# Minibinder substitutions against a bacterial DUF3800 domain-containing protein

A tryptophan near the C-terminus marks the binding site on this bacterial DUF3800 domain-containing protein. It sits on a strand that pairs with the third strand of a 71-residue minibinder, whose first helix lies alongside. No binding was measured: all structures and outcomes here are computed predictions.

Target: MVIFIDESGIHKQTGHSTASVVYVRVKNLEKFEDGIKKIEKDLNISSFHWAEERWLMKNKFLSRIFELDFTVKVAIFENPVGLGAILESVFQHLIIEENINKIYIDGEKPKWYEHKLKKVLRDKGVAVKKLKTVRSRSEVGIQLADALASLIRYYHDNPEEKDAKKWFNKLKKEKKLSLELWVNA

Starting binder: MVTIILRSKSGKEFILEIYREMLDFLASRPDGSHITLYDEDSTVRIEKSDGKLYFTAYYEGEKYEKILPIN

This is the structural model for those sequences.
Amino acid sequence: MVIFIDESGIHKQTGHSTASVVYVRVKNLEKFEDGIKKIEKDLNISSFHWAEERWLMKNKFLSRIFELDFTVKVAIFENPVGLGAILESVFQHLIIEENINKIYIDGEKPKWYEHKLKKVLRDKGVAVKKLKTVRSRSEVGIQLADALASLIRYYHDNPEEKDAKKWFNKLKKEKKLSLELWVNA
Amino acid sequence: MVTIILRSKSGKEFILEIYREMLDFLASRPDGSHITLYDEDSTVRIEKSDGKLYFTAYYEGEKYEKILPIN
């Protein structure tokens, strides 16, 4: 089992401001990575990053992700929320899995922070062989986590927007979304 | 893992197995905080409010409920 974690909106303080954290769960890493690379090749992009794409490309990428074998859990927080509260939620409620080989977390951090996260998991009895904080484009699975965190946050901030509503509803319909946690401020 | 039994108005039972850690976390959050679990043939919602956990499940077109005090 490989886990990809990303967040969106932690520092936003405008409008109906929410933050999201996603936990993307992948059983067959090689097939999953090959699937993302095929999508990128078919779309003529070298990588996908939500903030850099217009809705035309967002829609094209999102239409293809349902070909991939993954599940996702999401936590949504009303802002303001700190990284520590996000970490607690992810590790206490989303990371209750057996046989975790690797965890990749978007946003490169110092080694002491990685050791702190490993300690939290060890103290809860969760065995993880490798935990890495990475730059967003270094792992293709982080690109999907980026897209999902951003989509879900955007939907919750703009529930009447037709594109975001369509894709969020499809995540539920296609059984990709297994758990949604909402935390009031 | 704990077992929670929800009941329909017709007297049917829906059995939920859930990690205690999830219930404990939710119980400690502000009122209105909630978890939704999506399964193959059912949806379960658990909401924290007024010192209680409110469970609602939808399965085979029927609604099941349970209310538990937080201790």
């Amino acid at each position: 089992m490989v886990i990809f974690i990303d967040e969106s909106g932690i520092h936003k303080q405008t409008g109906h401001s929410t933050a999201s954290v996603v936990y993307v769960r992948v059983k067959n890493l090689e097939k999953f990575e090959d699937g993302i690379k095929k999508i990128e090749k078919d779309l003529n992009i070298s990588s996908f990053h939500w903030a850099e794409e217009r809705w035309l490309m967002k829609n094209k990428f999102l239409s293809r992700i349902f070909e991939l074998d993954f599940t996702v859990k999401v936590a949504i927080f009303e802002n303001p929320v700190g990284l520590g509260a996000i970490l607690e939620s992810v590790f206490q409620h989303l990371i209750i899995e057996e046989n975790i080989n690797k965890i990749y977390i978007d946003g490169e951090k110092p080694k002491w922070y990685e050791h702190k996260l490993k300690k939290v998991l060890r103290d809860k009895g969760v065995a993880v062989k490798k935990l890495k904080t990475v730059r967003s484009r270094s792992e293709v699975g982080i690109q999907l986590a980026d897209a999902l965190a951003s989509l879900i946050r955007y939907y919750h901030d703009n529930p009447e927007e037709k594109d975001a509503k369509k894709w969020f509803n499809k995540l539920k319909k296609e059984k990709k979304l297994s758990l949604e946690l909402w935390v009031n401020a | 893992m704990v077992t929670i039994i929800l009941r329909s108005k017709s007297g049917k039972e829906f059995i939920l197995e859930i990690y205690r850690e999830m219930l404990d976390f939710l119980a400690s959050r502000p009122d209105g905080s909630h978890i939704t679990l999506y399964d193959e043939d059912s949806t379960v919602r658990i909401e924290k409010s007024d010192g209680k956990l409110y469970f609602t499940a939808y399965y085979e077109g029927e609604k099941y409920e349970k209310i538990l005090p937080i201790n």

Each design adds substitutions to the incumbent, the best binder so far, and is compared with it.

Design 1. p.Gly32Asp alters a third-strand glycine that only grazes target Trp182 and Asn184. So modified, the binder is predicted to bind much less readily. Asp32 is just as peripheral, and binder Phe25 gains contact with target Val183. Neither explains the loss.

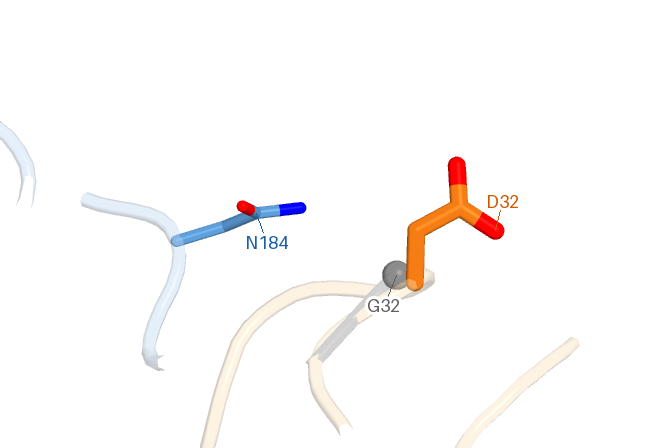
p.Gly32Asp near target Asn184, with the old side chain gray, the new one orange and target residues blue. Only one of the repeated predictions is pictured each time, with dashes for its possible hydrogen bonds; the text follows the consensus of the predictions, so the two can differ.

Design 2. p.Ser33Met, p.His34Met, p.Ile35Tyr and p.Thr36His rewrite the pairing strand. Ser33 hydrogen-bonds to the target's Asn184 backbone, His34 and Thr36 pair with its Trp182 and Glu180, and Ile35 rests on its Leu179 and Leu181. When these are introduced, the modelled complex is far weaker. No reliable pose emerges, and the substitutions cannot be judged separately.

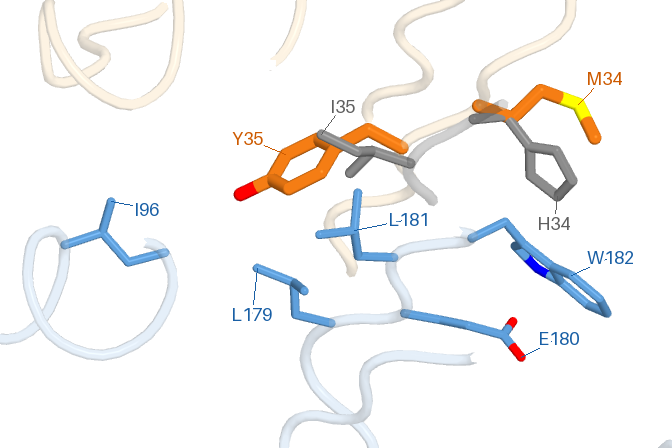
p.Ile35Tyr and p.His34Met with target Ile96 and Leu179 to Trp182.

Design 3. p.Gly32Ala adds a methyl group to the glycine beside target Trp182 and Asn184. If it is engineered in, the target is expected to find a much looser partner. The binder cannot be placed confidently, which the glycine's faint contacts do not account for.

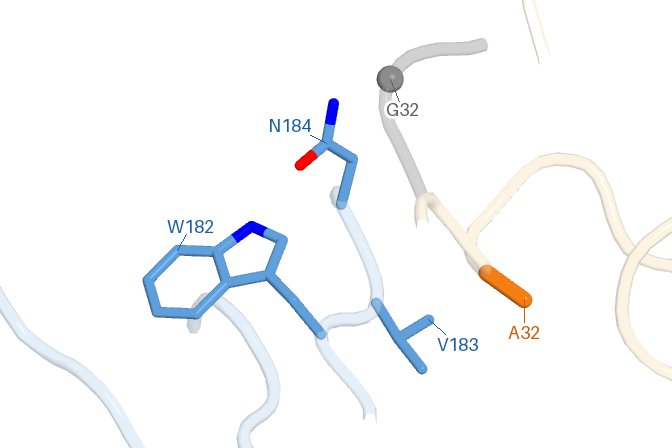
p.Gly32Ala laid onto the incumbent's pose, with target Trp182, Val183 and Asn184.

Design 4. p.Gly32Lys puts a long, positive side chain at the same marginal position. As for this substitution, predicted binding ends up about as before, and the incumbent stays. Lys32 only brushes target Trp182 and Asn184. Since lysine is tolerated and alanine is not, neither size nor a need for glycine explains this position.

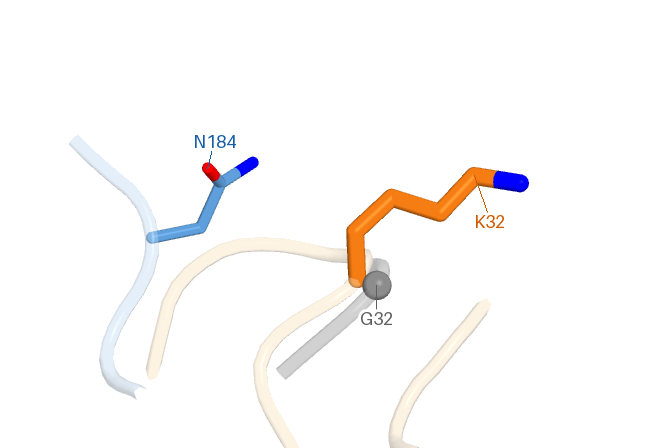
p.Gly32Lys near target Asn184.

Design 5. p.Phe25Gln replaces a first-helix ring that lies against target Ser89, His93 and Leu181. Carrying it, the binder is predicted to bind far less readily. Gln25 hydrogen-bonds to the target backbone at Gln92 and His93, and binder Arg29 gains hydrogen bonds to target Ser89 and His93. These probably cannot replace the ring's hydrophobic contact with Leu181.

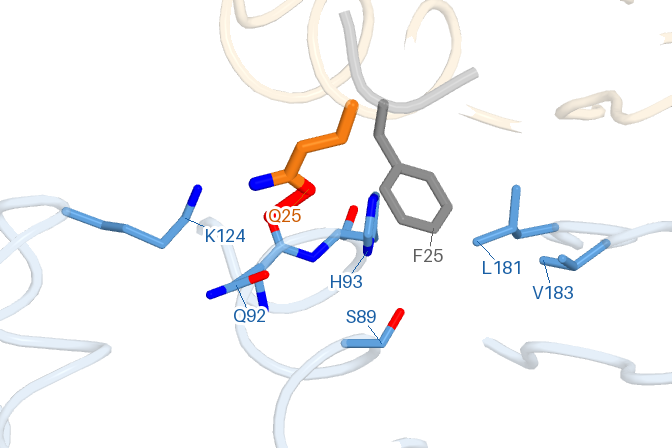
p.Phe25Gln with target Ser89, Gln92, His93 and Leu181.

Design 6. p.Ser33Tyr enlarges the serine that hydrogen-bonds to the target's Asn184 backbone. When it is introduced, the computed complex is much weaker. There is no dependable pose; a bulky ring presumably cannot place its hydroxyl where serine does.

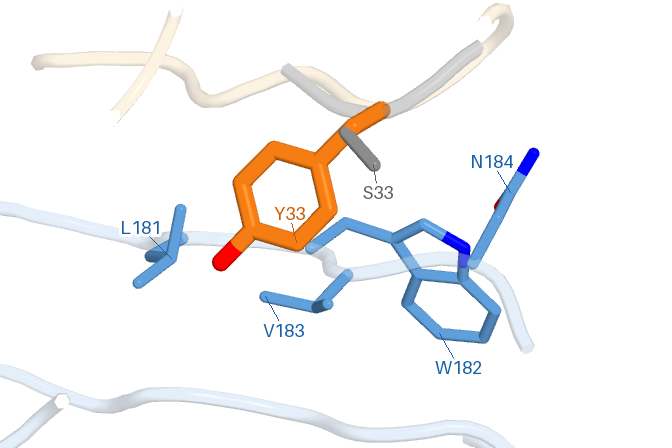
p.Ser33Tyr laid onto the incumbent's pose, with target Leu181 to Asn184.

Design 7. p.Leu37Phe changes a third-strand residue resting on target Leu179. With this engineered in, the target is predicted to find a tighter partner, and the design becomes the incumbent. Phe37 keeps the contact while binder Met22 loses its own with Leu179, suggesting that the larger ring covers this hydrophobic spot by itself.

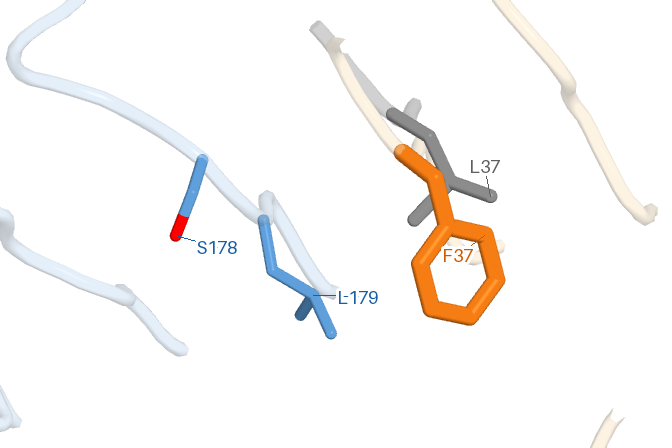
p.Leu37Phe with target Ser178 and Leu179.

Design 8. p.Tyr38Phe removes a hydroxyl. Tyr38 lies against target Lys172, Leu177 and Ser178, pairs with the Ser178 backbone and hydrogen-bonds to Glu180. The binder ends up with about the same predicted affinity, so the incumbent stands. Phe38 keeps everything except the Glu180 bond, which therefore seems dispensable.

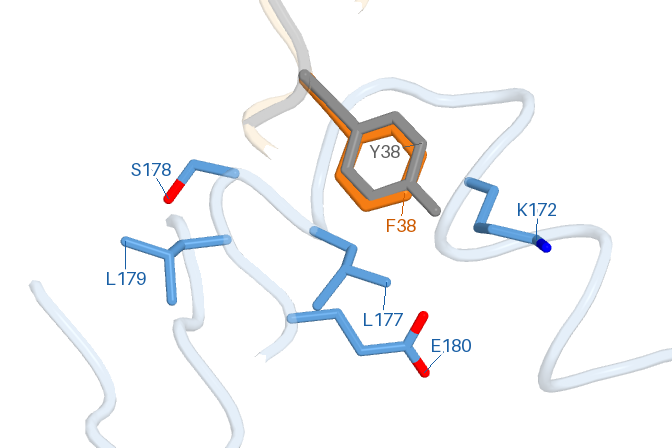
p.Tyr38Phe with target Lys172, Leu177, Ser178 and Glu180.

Design 9. p.Tyr19Gln, p.Phe25Tyr, p.Gly32Ser and p.Thr36Gly come together. In the incumbent, loop residue Tyr19 touches target Ile96, and Phe25 meets target Glu88, Ser89, Gln92 and Leu181. Gly32 is peripheral, and Thr36 pairs with target Glu180. Thus altered, the binder is expected to bind far less readily. No trustworthy pose results. Glycine may loosen the pairing strand, but no substitution is isolated.

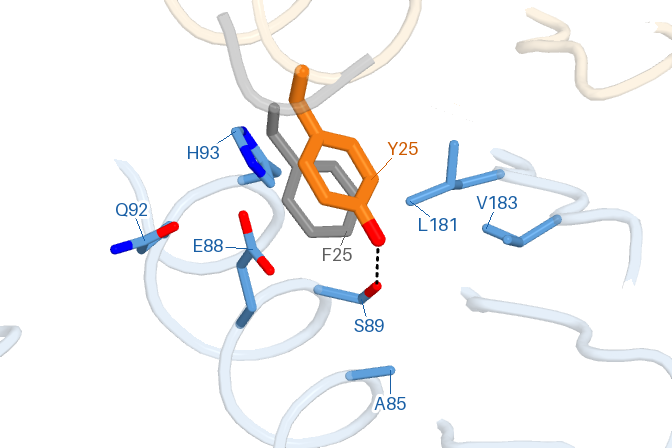
p.Phe25Tyr with target Glu88, Ser89, Gln92 and Leu181.

Design 10. p.Arg29His replaces a loop arginine that, in the incumbent, forms a salt bridge with target Glu88 and touches Val183. When it is introduced, the modelled complex is weaker. His29 keeps only Val183, while binder Phe25 trades target Glu88 and Gln92 for His93. Histidine, shorter and mostly neutral, likely suffers from losing the salt bridge.

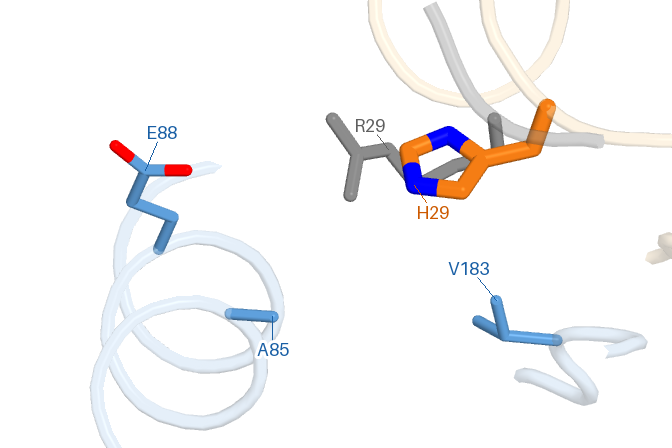
p.Arg29His with target Glu88 and Val183.

Design 11. p.Arg29His, p.Ser33Ile, p.Phe37Thr and p.Tyr38Asp alter the residues meeting target Glu88, Asn184, Leu179 and the Lys172 patch, respectively. If all are engineered in, the target is expected to find a far looser partner. Asp38 gains a salt bridge with target Lys175, Ile33 touches Leu181, and Thr37 still meets Leu179. Losing two rings, the Glu88 salt bridge and the serine's hydrogen bond plausibly outweighs the gains.

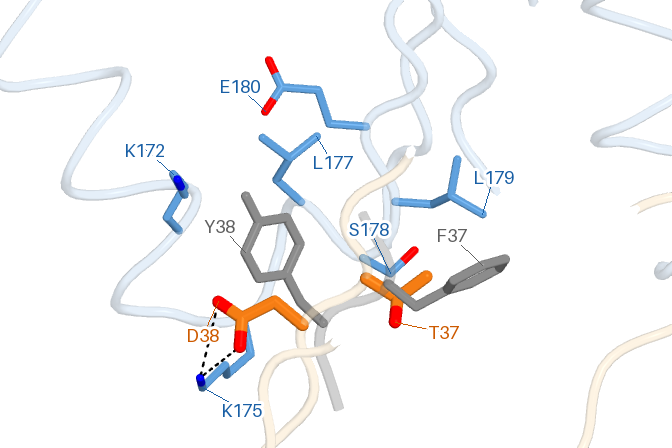
p.Tyr38Asp and p.Phe37Thr with target Lys172, Lys175 and Leu177 to Glu180.

Design 12. p.Ile35Asn changes the strand residue seated on target Leu179 and Leu181. As for this variant, computed binding ends up much worse. Asn35 touches both leucines still, but they offer its amide no hydrogen-bonding partners, a likely reason for the penalty. Binder Phe25 also loses target Glu88 and Gln92.

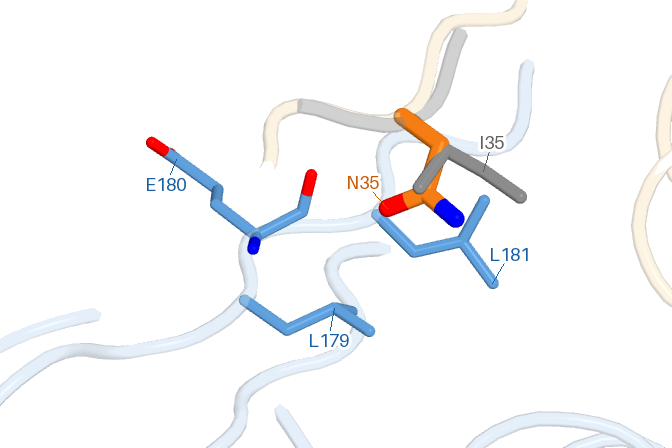
p.Ile35Asn with target Leu179, Glu180 and Leu181.

Design 13. p.Glu21Arg, p.Arg29Gly, p.Phe37Tyr and p.Glu40Arg are combined. Helix residue Glu21 and loop residue Arg29 form salt bridges with target Lys124 and Glu88, Phe37 covers target Leu179, and Glu40 makes a backbone hydrogen bond to target Lys175. Bearing these, the binder is predicted to bind much less readily. Arg21 hydrogen-bonds to the Lys124 backbone but brings like charges together. Gly29 makes no lasting contact, Tyr37 stays on Leu179, and Arg40 only skims Lys175. Poorer charge matching is a plausible shared cause.

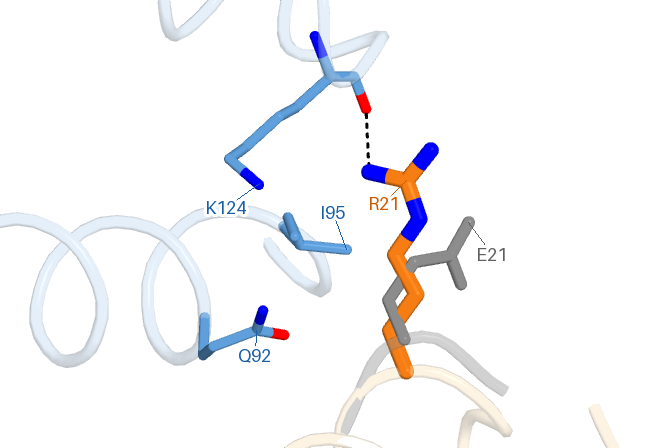
p.Glu21Arg with target Gln92, Ile95 and Lys124.

Design 14. p.Pro30Ala changes a loop proline touching target Asn184 and Ala185. When it is introduced, the modelled complex is essentially no different, and the incumbent remains. Ala30 retains only Asn184, so the Ala185 contact appears to matter little.

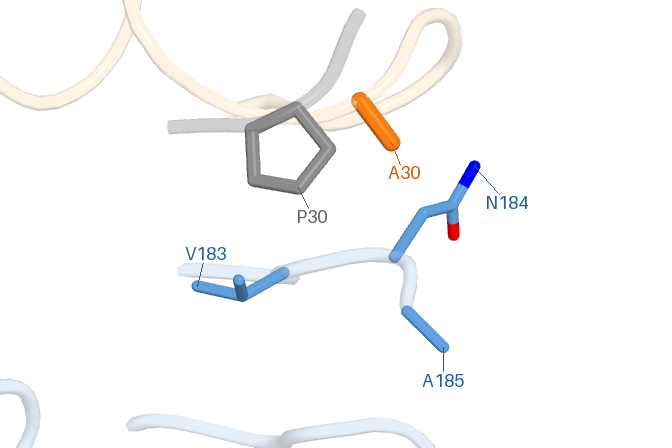
p.Pro30Ala with target Val183, Asn184 and Ala185.

Design 15. p.Tyr19His, p.Phe25Tyr, p.Asp31Arg and p.Tyr38Phe are made together. Tyr19 touches target Ile96, Phe25 spans target Glu88, Ser89, Gln92 and Leu181, Asp31 makes a backbone hydrogen bond to target Asn184, and Tyr38 occupies the Lys172 patch. With these engineered in, the target is predicted to find a tighter partner, and this design becomes the incumbent. All those contacts persist, though Phe38 lacks the Glu180 bond, so they do not explain the gain. p.Tyr38Phe alone was neutral, and none of the other three can be credited individually.

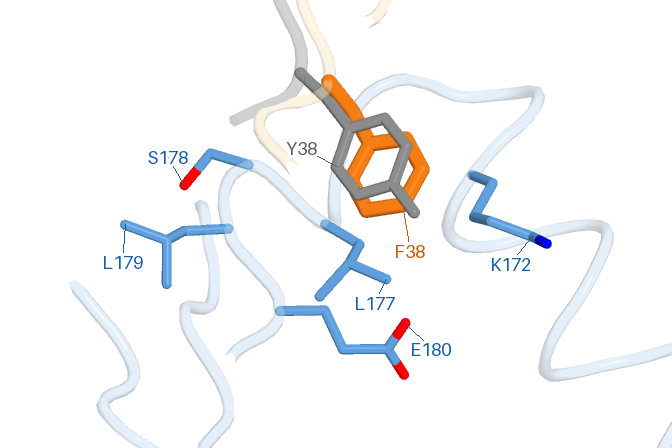
p.Tyr38Phe with target Lys172 and Leu177 to Glu180.

Design 15 is the best overall, carrying p.Leu37Phe plus its own four substitutions. It has a confidently modelled interface and is predicted to bind far better than the starting binder.

Final binder: MVTIILRSKSGKEFILEIHREMLDYLASRPRGSHITFFDEDSTVRIEKSDGKLYFTAYYEGEKYEKILPIN

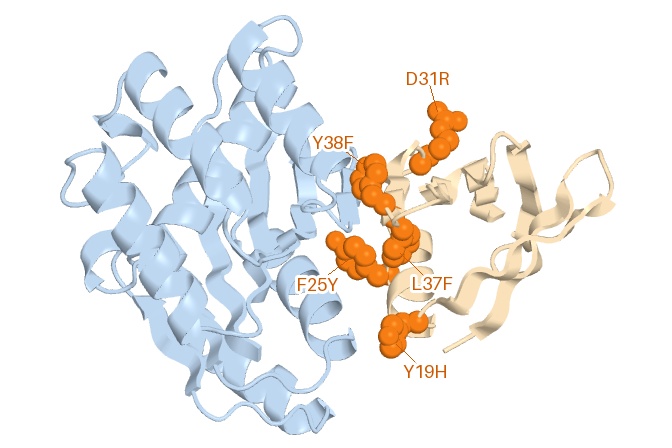
The final complex, with the target pale blue, the binder pale orange and side chains that differ from the start as orange spheres.

The predictions favor a binder whose residues 34, 36 and 38 pair backbone to backbone with target Trp182, Glu180 and Ser178. Target Leu179 and Leu181 are best covered by nonpolar Ile35 and Phe37 and an aromatic ring at binder position 25. Position 38 takes either tyrosine or phenylalanine. At the margins, the models prefer Ser33 for the target's Asn184 backbone and Arg29 for its Glu88, while binder position 30 accepts alanine.

They disfavor polar amides at binder positions 25 and 35, a bulky residue at 33 and, less certainly, a positive charge facing target Lys124. Gly32 is safest left alone, since substitutions there are erratic in the models despite its slight contact.